User: The target is lymphocyte antigen 86: MKIFMTPLVALVLLCPSCSSKWTTHTACKDDKLELLYQSCDPLQDFGFSVDHCNNPLSENVNIRFGIILRYDINELFLDINLFSMQKSIFSFSYPVCEVDFPKFSFCGRKKGEKIYYAGKIHNPSFPIGKGEYHILLRLHNENNFTITCANITVISY
The starting minibinder is: QEELKEKLRRMLSELDERIRQKHENSSSSSSSSSSSSSSSSSSDEGLDEEYFSEFLSLIFYMLAQVL

In silico complex, binder last:
Amino acid sequence: MKIFMTPLVALVLLCPSCSSKWTTHTACKDDKLELLYQSCDPLQDFGFSVDHCNNPLSENVNIRFGIILRYDINELFLDINLFSMQKSIFSFSYPVCEVDFPKFSFCGRKKGEKIYYAGKIHNPSFPIGKGEYHILLRLHNENNFTITCANITVISY
Amino acid sequence: QEELKEKLRRMLSELDERIRQKHENSSSSSSSSSSSSSSSSSSDEGLDEEYFSEFLSLIFYMLAQVL
Repeated sequence: MKIFMTPLVALVLLCPSCSSKWTTHTACKDDKLELLYQSCDPLQDFGFSVDHCNNPLSENVNIRFGIILRYDINELFLDINLFSMQKSIFSFSYPVCEVDFPKFSFCGRKKGEKIYYAGKIHNPSFPIGKGEYHILLRLHNENNFTITCANITVISY
Repeated sequence: QEELKEKLRRMLSELDERIRQKHENSSSSSSSSSSSSSSSSSSDEGLDEEYFSEFLSLIFYMLAQVL
């Protein structure tokens, strides 16, 4: 029995990468440093860019990002996990928005709104050691729903 | 590593307190302006953006120390 690919079967075989995995984006690239990011939120991608990737980083770096809110953010929590060679080397959590202290203008925004930032970050000029580092950033709300999730790869040459 | 987390929490706590003081000063500053509901859109985004930029700078500072 010969089973030739039907149009449907051929379509599935031609799209093995049609998984729920988002594209890995280049936020910036230089001779000595490269920053990549990929959304780990299965429901949406996001935009992020950095103007310079010199190593050591410039004292002033312009960044831009945009996040569309799929859920209300009466509270908003940031979780950071840093990995080197697949081992967690740092983890940190911070309440960005609190009901009693909505410290930023986007705190309390509703589903369907957005957070947009474009601005300058002041950075001490410490060199990043050679290697490949992975940073997992997750923003989640009061119901533990993911607002955004980012796998960031830092490659220092 | 626990030292770095403790330092970061202290710096973020100081930032939070500065932001809280700013909000209190704004709310205690009552003026004779009585333009109700038809007031122009808020212009405090610049101040909020400055504090958020400082927050992000602290996060980048912390990450740079670990890397």

Model: Every structure and change in binding described here is computed by a model, not measured.

User: Does L8F+R20Q improve binding to the target?

Model: No, it is predicted to be roughly neutral. In the binder's first helix, Phe8 rests on target Phe92 as leucine did, and Gln20 takes over arginine's contact with target Phe101. Neither side chain finds a new partner, and the starting design remains the running best.

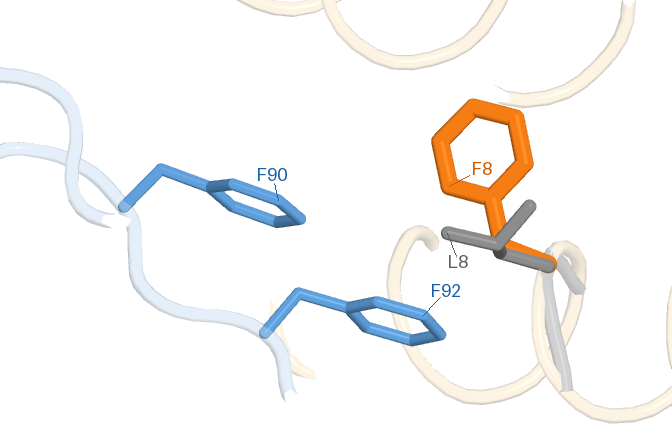
L8F beside target Phe90 and Phe92, with the old side chain gray, the new one orange and target residues blue. These views use one predicted model apiece and draw its polar contacts as dashes; the text goes by what most predictions agree on, which may be fewer bonds.

User: How does L8A+L12R+D48S+L67F affect the thermodynamic favourability of binding?

Model: Predicted favourability drops sharply, and the model cannot place this variant reliably. Binder Leu8 and Leu12 covered target Phe92, with Leu12 also on Tyr94, while Leu67 sat against target Leu82, Ile128 and Tyr133. Shrinking one leucine and putting a charge in place of another plausibly spoils the aromatic patch, but no mutation can be singled out.

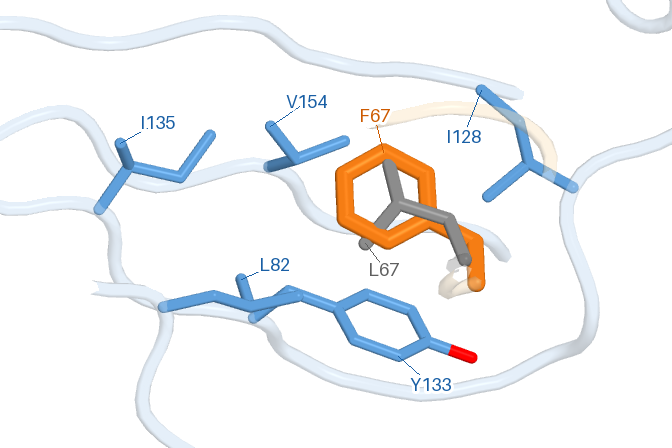
L67F among target Leu82, Ile128, Tyr133, Ile135 and Val154.

User: Does H23Q+E49H+Y61S+A64I improve complementarity at the interface?

Model: Yes, predicted binding improves, and this becomes the running best. In the second helix, Ile64 reaches target Leu57 and Ile128, nonpolar side chains that alanine missed. His49 lies against target Tyr117 and hydrogen-bonds to the Ala118 backbone, where glutamate only grazed them. Binder Gln23 trades contact with target Lys103 for a hydrogen bond to the Pro102 backbone, and Ser61 still touches target Pro124. Better filling and new hydrogen bonds may both contribute.

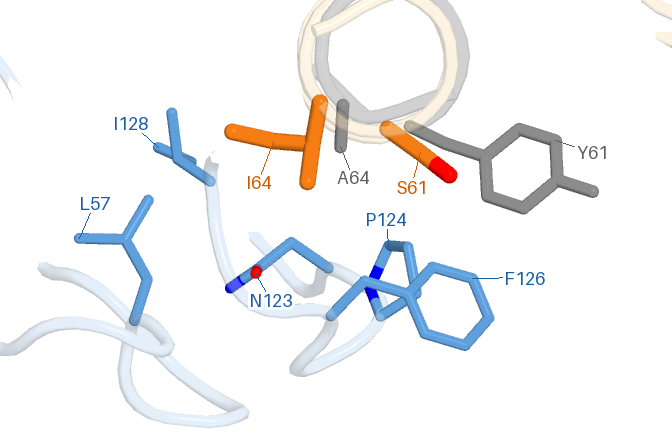
A64I and Y61S near target Leu57, Asn123, Pro124, Phe126 and Ile128.

User: Is K5S+Q65K an improvement on that?

Model: Yes, the model expects tighter binding, so both mutations carry forward into the running best. Binder Ser5 gives up lysine's packing on target Phe90 and Ser91 but keeps the hydrogen bond to the Ser91 backbone. Binder Lys65 touches target Pro124 as well as Phe126, probably through its long hydrocarbon stem. Binder Arg9, Leu12 and Ser13 also make new contacts with target Tyr94, suggesting that the first helix settles differently.

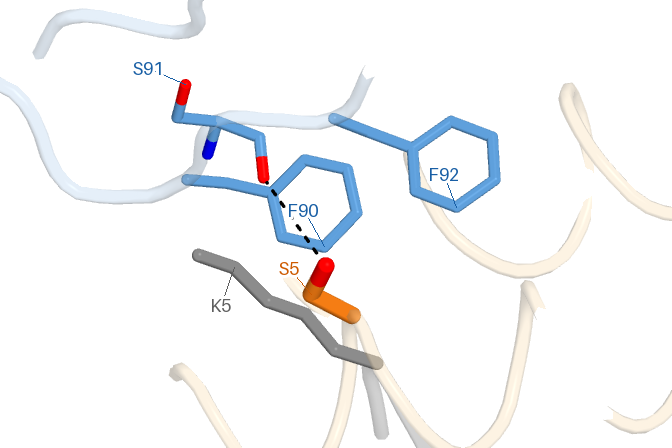
K5S beside target Phe90, Ser91 and Phe92.

User: What does D16Y+I19W+S53Y+V66I do to the favourability of binding?

Model: It falls steeply in the prediction, with no trustworthy bound arrangement. Binder Asp16 had a salt bridge to target Lys103 and a hydrogen bond to Tyr94. Binder Ile19 fitted against target Phe101, Lys103 and Phe104, Ser53 bonded to target Tyr117, and Val66 met target Leu82, Ile89 and Phe90. Every replacement is larger, so crowding is a plausible cause, as is losing the salt bridge.

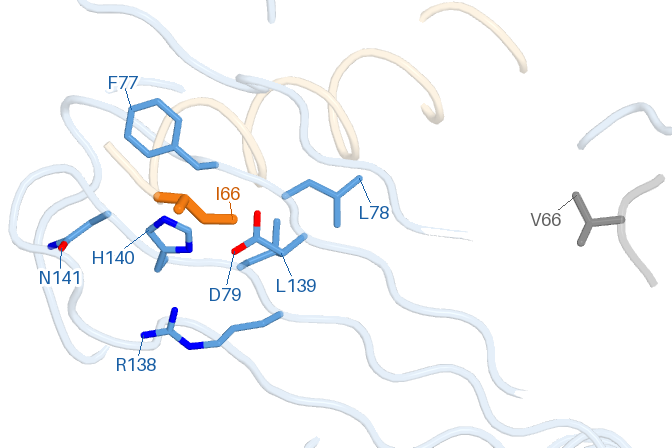
V66I, with the variant laid onto the earlier design's pose, near target Phe77, Leu78, Asp79, Arg138, Leu139 and His140.

User: Does S26I+D48N make the interface more complementary?

Model: No, predicted binding is about the same, and the running best stands. Binder position 26 makes no lasting contact either way. Asn48 keeps aspartate's hydrogen bond to the backbone of target Ser105, while losing the bond to its side chain and the contact with Phe104.

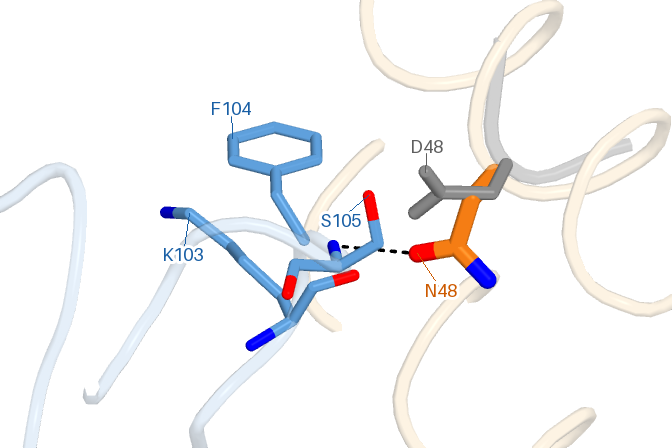
D48N beside target Lys103, Phe104 and Ser105.

User: Does S33G+D48N improve binding?

Model: No, this too is computed to be roughly neutral. Binder position 33 stays clear of the target, and Asn48 again holds the backbone of target Ser105. Together, these two variants suggest that position 48 can do without a negative charge.

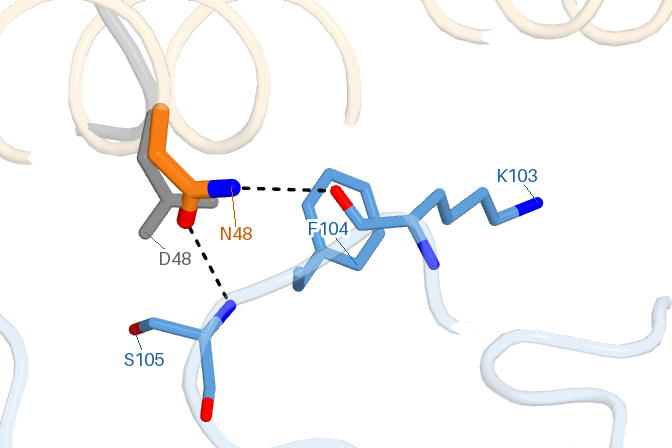
D48N with target Lys103, Phe104 and Ser105.

User: How is favourability affected by Q1L+D48Q+F60L+K65W?

Model: The model has it going down a long way. Binder Leu1, Gln48 and Trp65 keep their main partners: target Ile89, Ser105, and Pro124 with Phe126, respectively. Binder Phe60 spanned target Leu57, Ile121 and Asn123, and the smaller leucine no longer reaches Leu57. That gap may matter, though the first helix also loses contacts with target Ser91 and Tyr94.

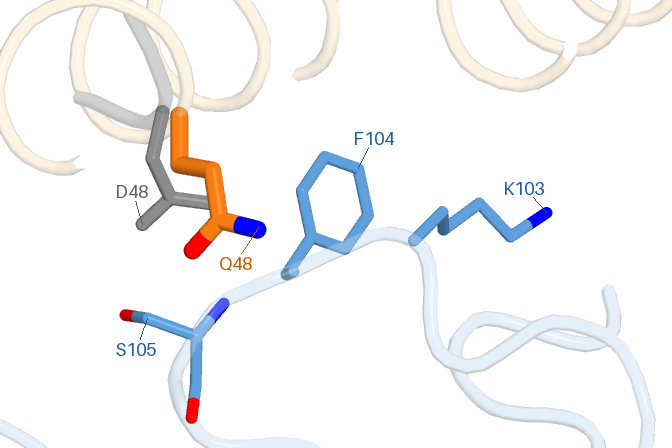
D48Q beside target Lys103, Phe104 and Ser105.

User: Does I19D+F52Y+L56Q+K65A give a better fit to the target?

Model: No, predicted binding is much worse, and no dependable placement emerges. Binder Phe52 sat among target Phe65, Phe104, Phe106 and Tyr117, with Leu56 alongside on target Phe65, Tyr117 and Ile121. The mutations bring polar groups to these largely nonpolar surfaces and a charge to the patch under binder Ile19. Burying such groups without partners is usually costly. Ala65 also removes the stem that lay on target Pro124 and Phe126.

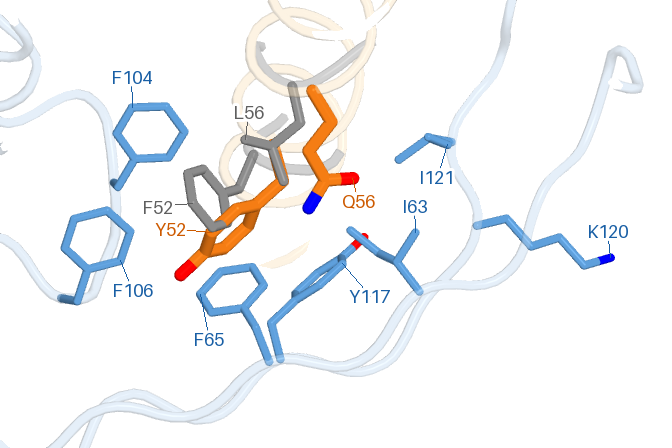
F52Y and L56Q among target Ile63, Phe65, Phe104, Phe106, Tyr117 and Ile121.

User: Does D48S+F52H strengthen binding?

Model: No, it is expected to weaken it greatly. Binder Ser48 only brushes target Ser105, losing aspartate's hydrogen bonds. His52 still meets target Phe104, Phe106 and Tyr117 but misses Phe65. A smaller, more polar ring probably suits this aromatic cluster poorly, although either mutation could be responsible.

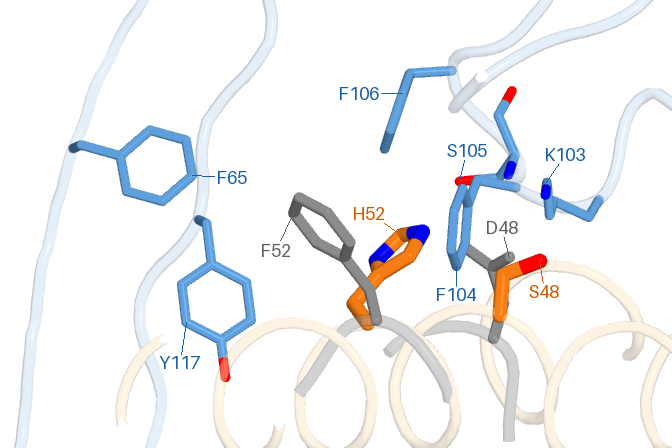
F52H and D48S near target Phe65, Phe104, Ser105, Phe106 and Tyr117.

User: How does S5T+L8Q+F55Y+V66I change the favourability of binding?

Model: Computed favourability is far lower. Binder Thr5 loses the hydrogen bond to target Ser91, and Gln8 comes away from target Phe92. Tyr55 keeps target Tyr94 and Phe104 but exchanges Val96 for Lys103, while Ile66 loses target Ile89. Phenylalanine at position 8 appeared tolerable, so the polarity of glutamine is one suspect among several.

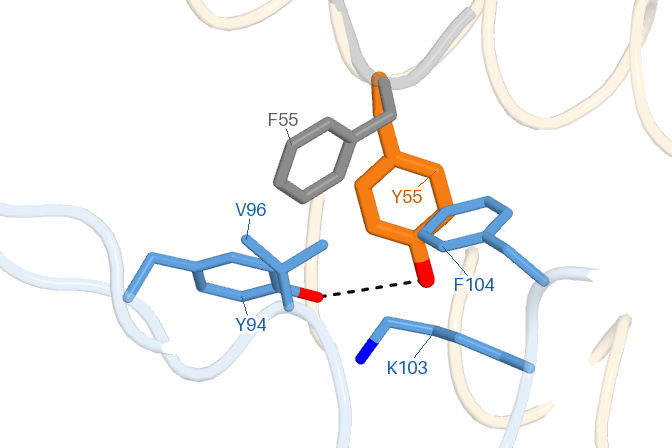
F55Y among target Tyr94, Val96, Lys103 and Phe104.

User: Does L12W+I59W+F60I+L63M improve complementarity?

Model: No, predicted binding worsens greatly. Binder Trp12 still covers target Phe92 and Tyr94, Trp59 now presses on target Ile80, and Met63 moves from target Phe90 to Leu82 and Ile135. Ile60, however, keeps only target Ile121, losing Leu57 and Asn123. The added bulk may shift the helices without making up for the missing ring.

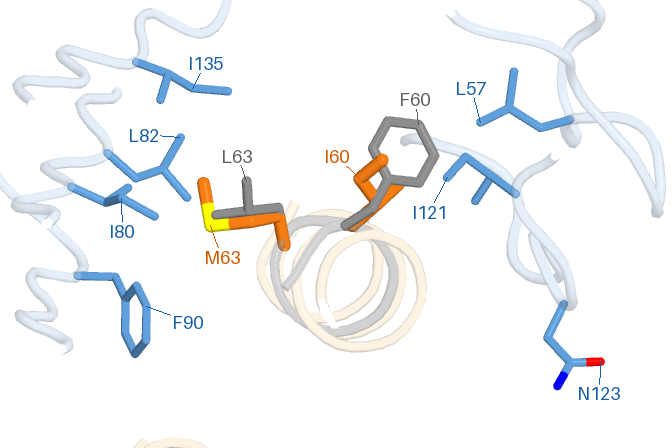
L63M and F60I near target Leu57, Ile80, Leu82, Phe90, Ile121, Asn123 and Ile135.

User: Does L56F+F60L improve binding?

Model: No, the model predicts much weaker binding. Binder Phe56 gains target Ile63 and keeps Ile121 but loses Phe65 and Tyr117. Leu60 retains only target Asn123. The swap leaves the binder's composition unchanged, which suggests that where the ring sits matters more than overall hydrophobicity.

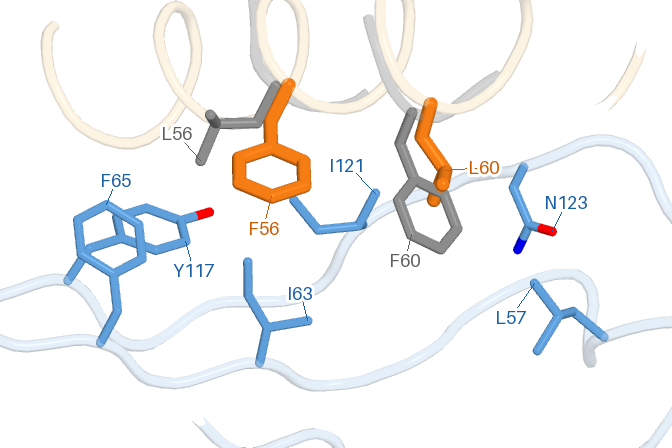
L56F and F60L among target Leu57, Ile63, Phe65, Tyr117, Ile121 and Asn123.

User: What happens to favourability with Q1N+M11Q+M62S+V66A?

Model: It is essentially unaffected in the prediction, so the running best stays. Binder Asn1 adds a hydrogen bond to the backbone of target Ile89, and position 11 has no stable contact. Ser62 mostly withdraws from target Phe90, while Ala66 keeps Phe90 but loses Leu82 and Ile89. This edge seems forgiving, unless gains offset losses. The contacts of binder Ser5 with target Ser91 and Arg9 with target Tyr94 vanish here too, so their loss alone probably does not explain other variants' declines.

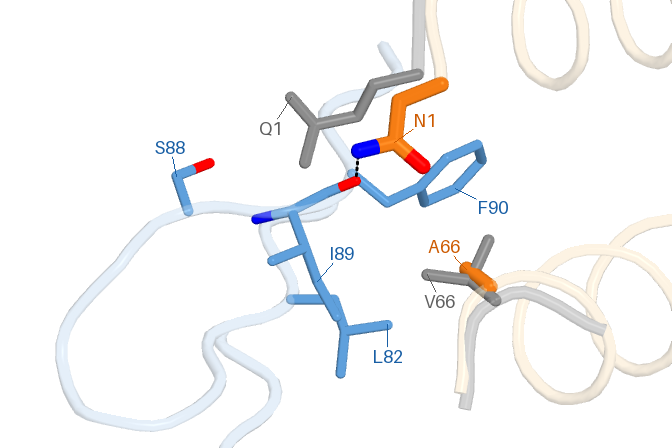
V66A and Q1N near target Leu82, Ser88, Ile89 and Phe90.

User: Does L56A+I64A make the surfaces match better?

Model: No, predicted binding is worse. Binder Ala56 loses target Phe65 and Tyr117 and scarcely reaches Ile121. Ala64 gives up the contacts with target Leu57 and Ile128 that came with isoleucine. Both methyl groups likely leave nonpolar space unfilled.

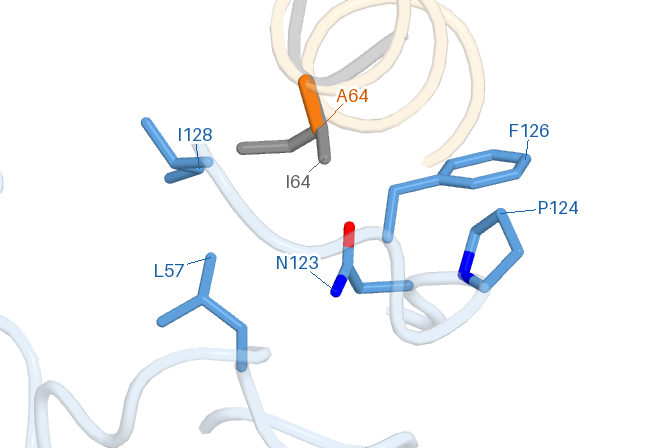
I64A near target Leu57, Asn123, Pro124, Phe126 and Ile128.

User: Does L56F+S57M help binding?

Model: No, it is predicted to hurt badly. Binder Phe56 touches target Phe65 and Ile121 but again loses Tyr117. Met57 cannot make serine's side-chain hydrogen bond to the backbone of target His122 and hardly touches that loop. Both variants containing Phe56 fare poorly, hinting that the ring fits badly, though neither tests it alone.

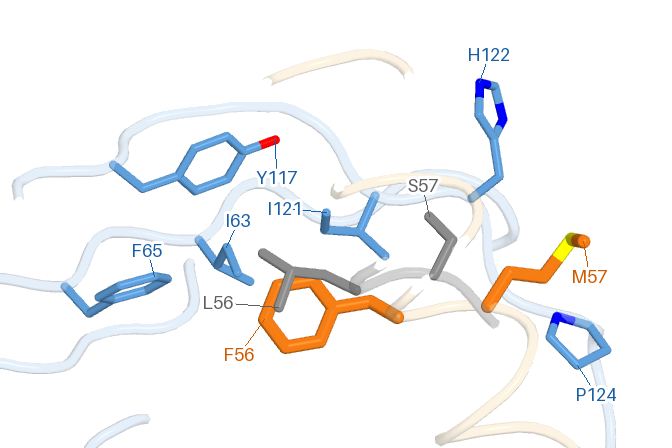
L56F and S57M near target Ile63, Phe65, Tyr117, Ile121, His122 and Pro124.

User: How is the thermodynamic favourability of binding affected by D16N+L67K?

Model: Predicted favourability goes down sharply. Binder Asn16 keeps the hydrogen bond to target Tyr94 but, being uncharged, loses the salt bridge with Lys103. Lys67 leaves the hydrophobic patch of target Leu82, Ile128 and Tyr133 and lies on Phe126 instead. Either the lost charge pair or the vacated patch could account for the drop.

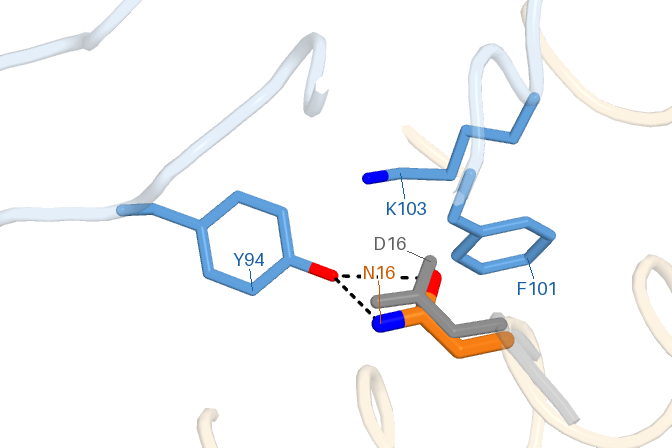
D16N beside target Tyr94, Phe101 and Lys103.

User: Does Y51F+S53T+F60Y+I64K improve complementarity?

Model: No, modelled binding is far worse. Binder position 51 only skims target Phe104 either way. Thr53 keeps its hydrogen bond to target Tyr117 but loses the packing, and Tyr60 keeps phenylalanine's partners. Lys64 abandons target Leu57 and Ile128 for Phe126 and a hydrogen bond to the Pro124 backbone. That bond may be poor compensation for the nonpolar contacts, and burying the hydroxyl of Tyr60 could add a cost.

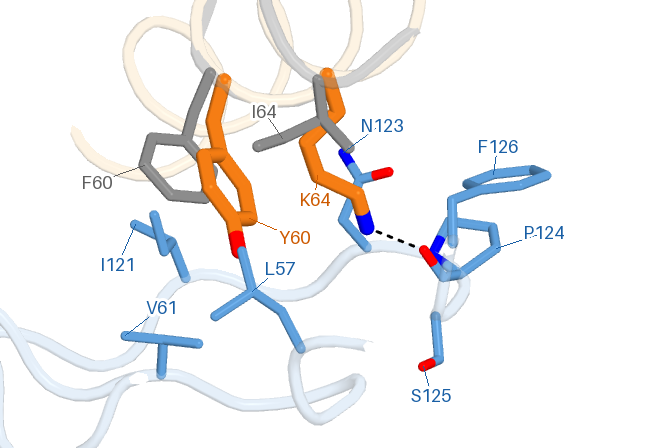
F60Y and I64K near target Leu57, Val61, Ile121, Asn123, Pro124 and Phe126.

User: Which design is best overall?

Model: The one carrying K5S+H23Q+E49H+Y61S+A64I+Q65K, which has a confidently modelled interface and is predicted to bind far better than the start.
Its sequence is: QEELSEKLRRMLSELDERIRQKQENSSSSSSSSSSSSSSSSSSDEGLDHEYFSEFLSLIFSMLIKVL

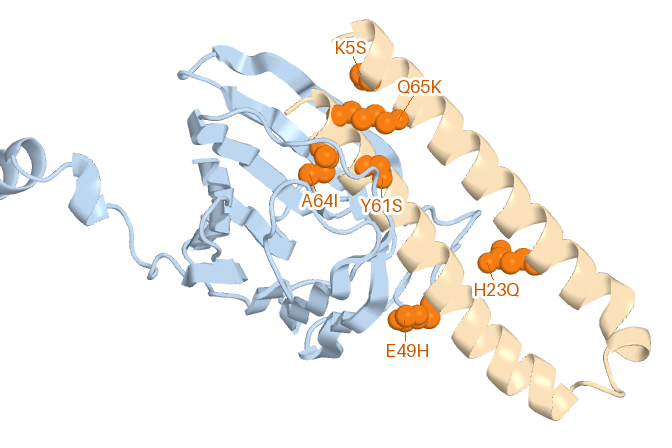
The final complex, with the target pale blue, the binder pale orange and side chains that differ from the start as orange spheres.

User: What does this target want from a binder?

Model: The predictions favor well-fitted nonpolar side chains along two helices, although mutations came in groups and individual roles are inferred. On the second helix, they favor Phe52 in the target's cluster of Phe65, Phe104, Phe106 and Tyr117, with Phe55 and Leu56 alongside. Binder Phe60 and Ile64 cover target Leu57, Ile121 and Ile128, and the terminal Leu67 covers target Leu82 and Tyr133. On the first helix, hydrophobic residues at 8, 12 and 19 suit target Phe92, Tyr94, Phe101 and Phe104.

Around this core, the predictions favor polar groups with definite partners: binder Asp16 with target Lys103, Ser53 with target Tyr117, and aspartate or asparagine at 48 with target Ser105. Binder Gln23, His49 and Ser57 bond to the target's backbone, and Lys65 lies across target Pro124 and Phe126.

Binder positions 11, 26 and 33 look permissive, and 62 and 66 appear able to shrink. The predictions argue against polar or charged groups in the nonpolar core, smaller residues at 60 or 64, resizing Leu56, and adding several bulky side chains where the fit is already close.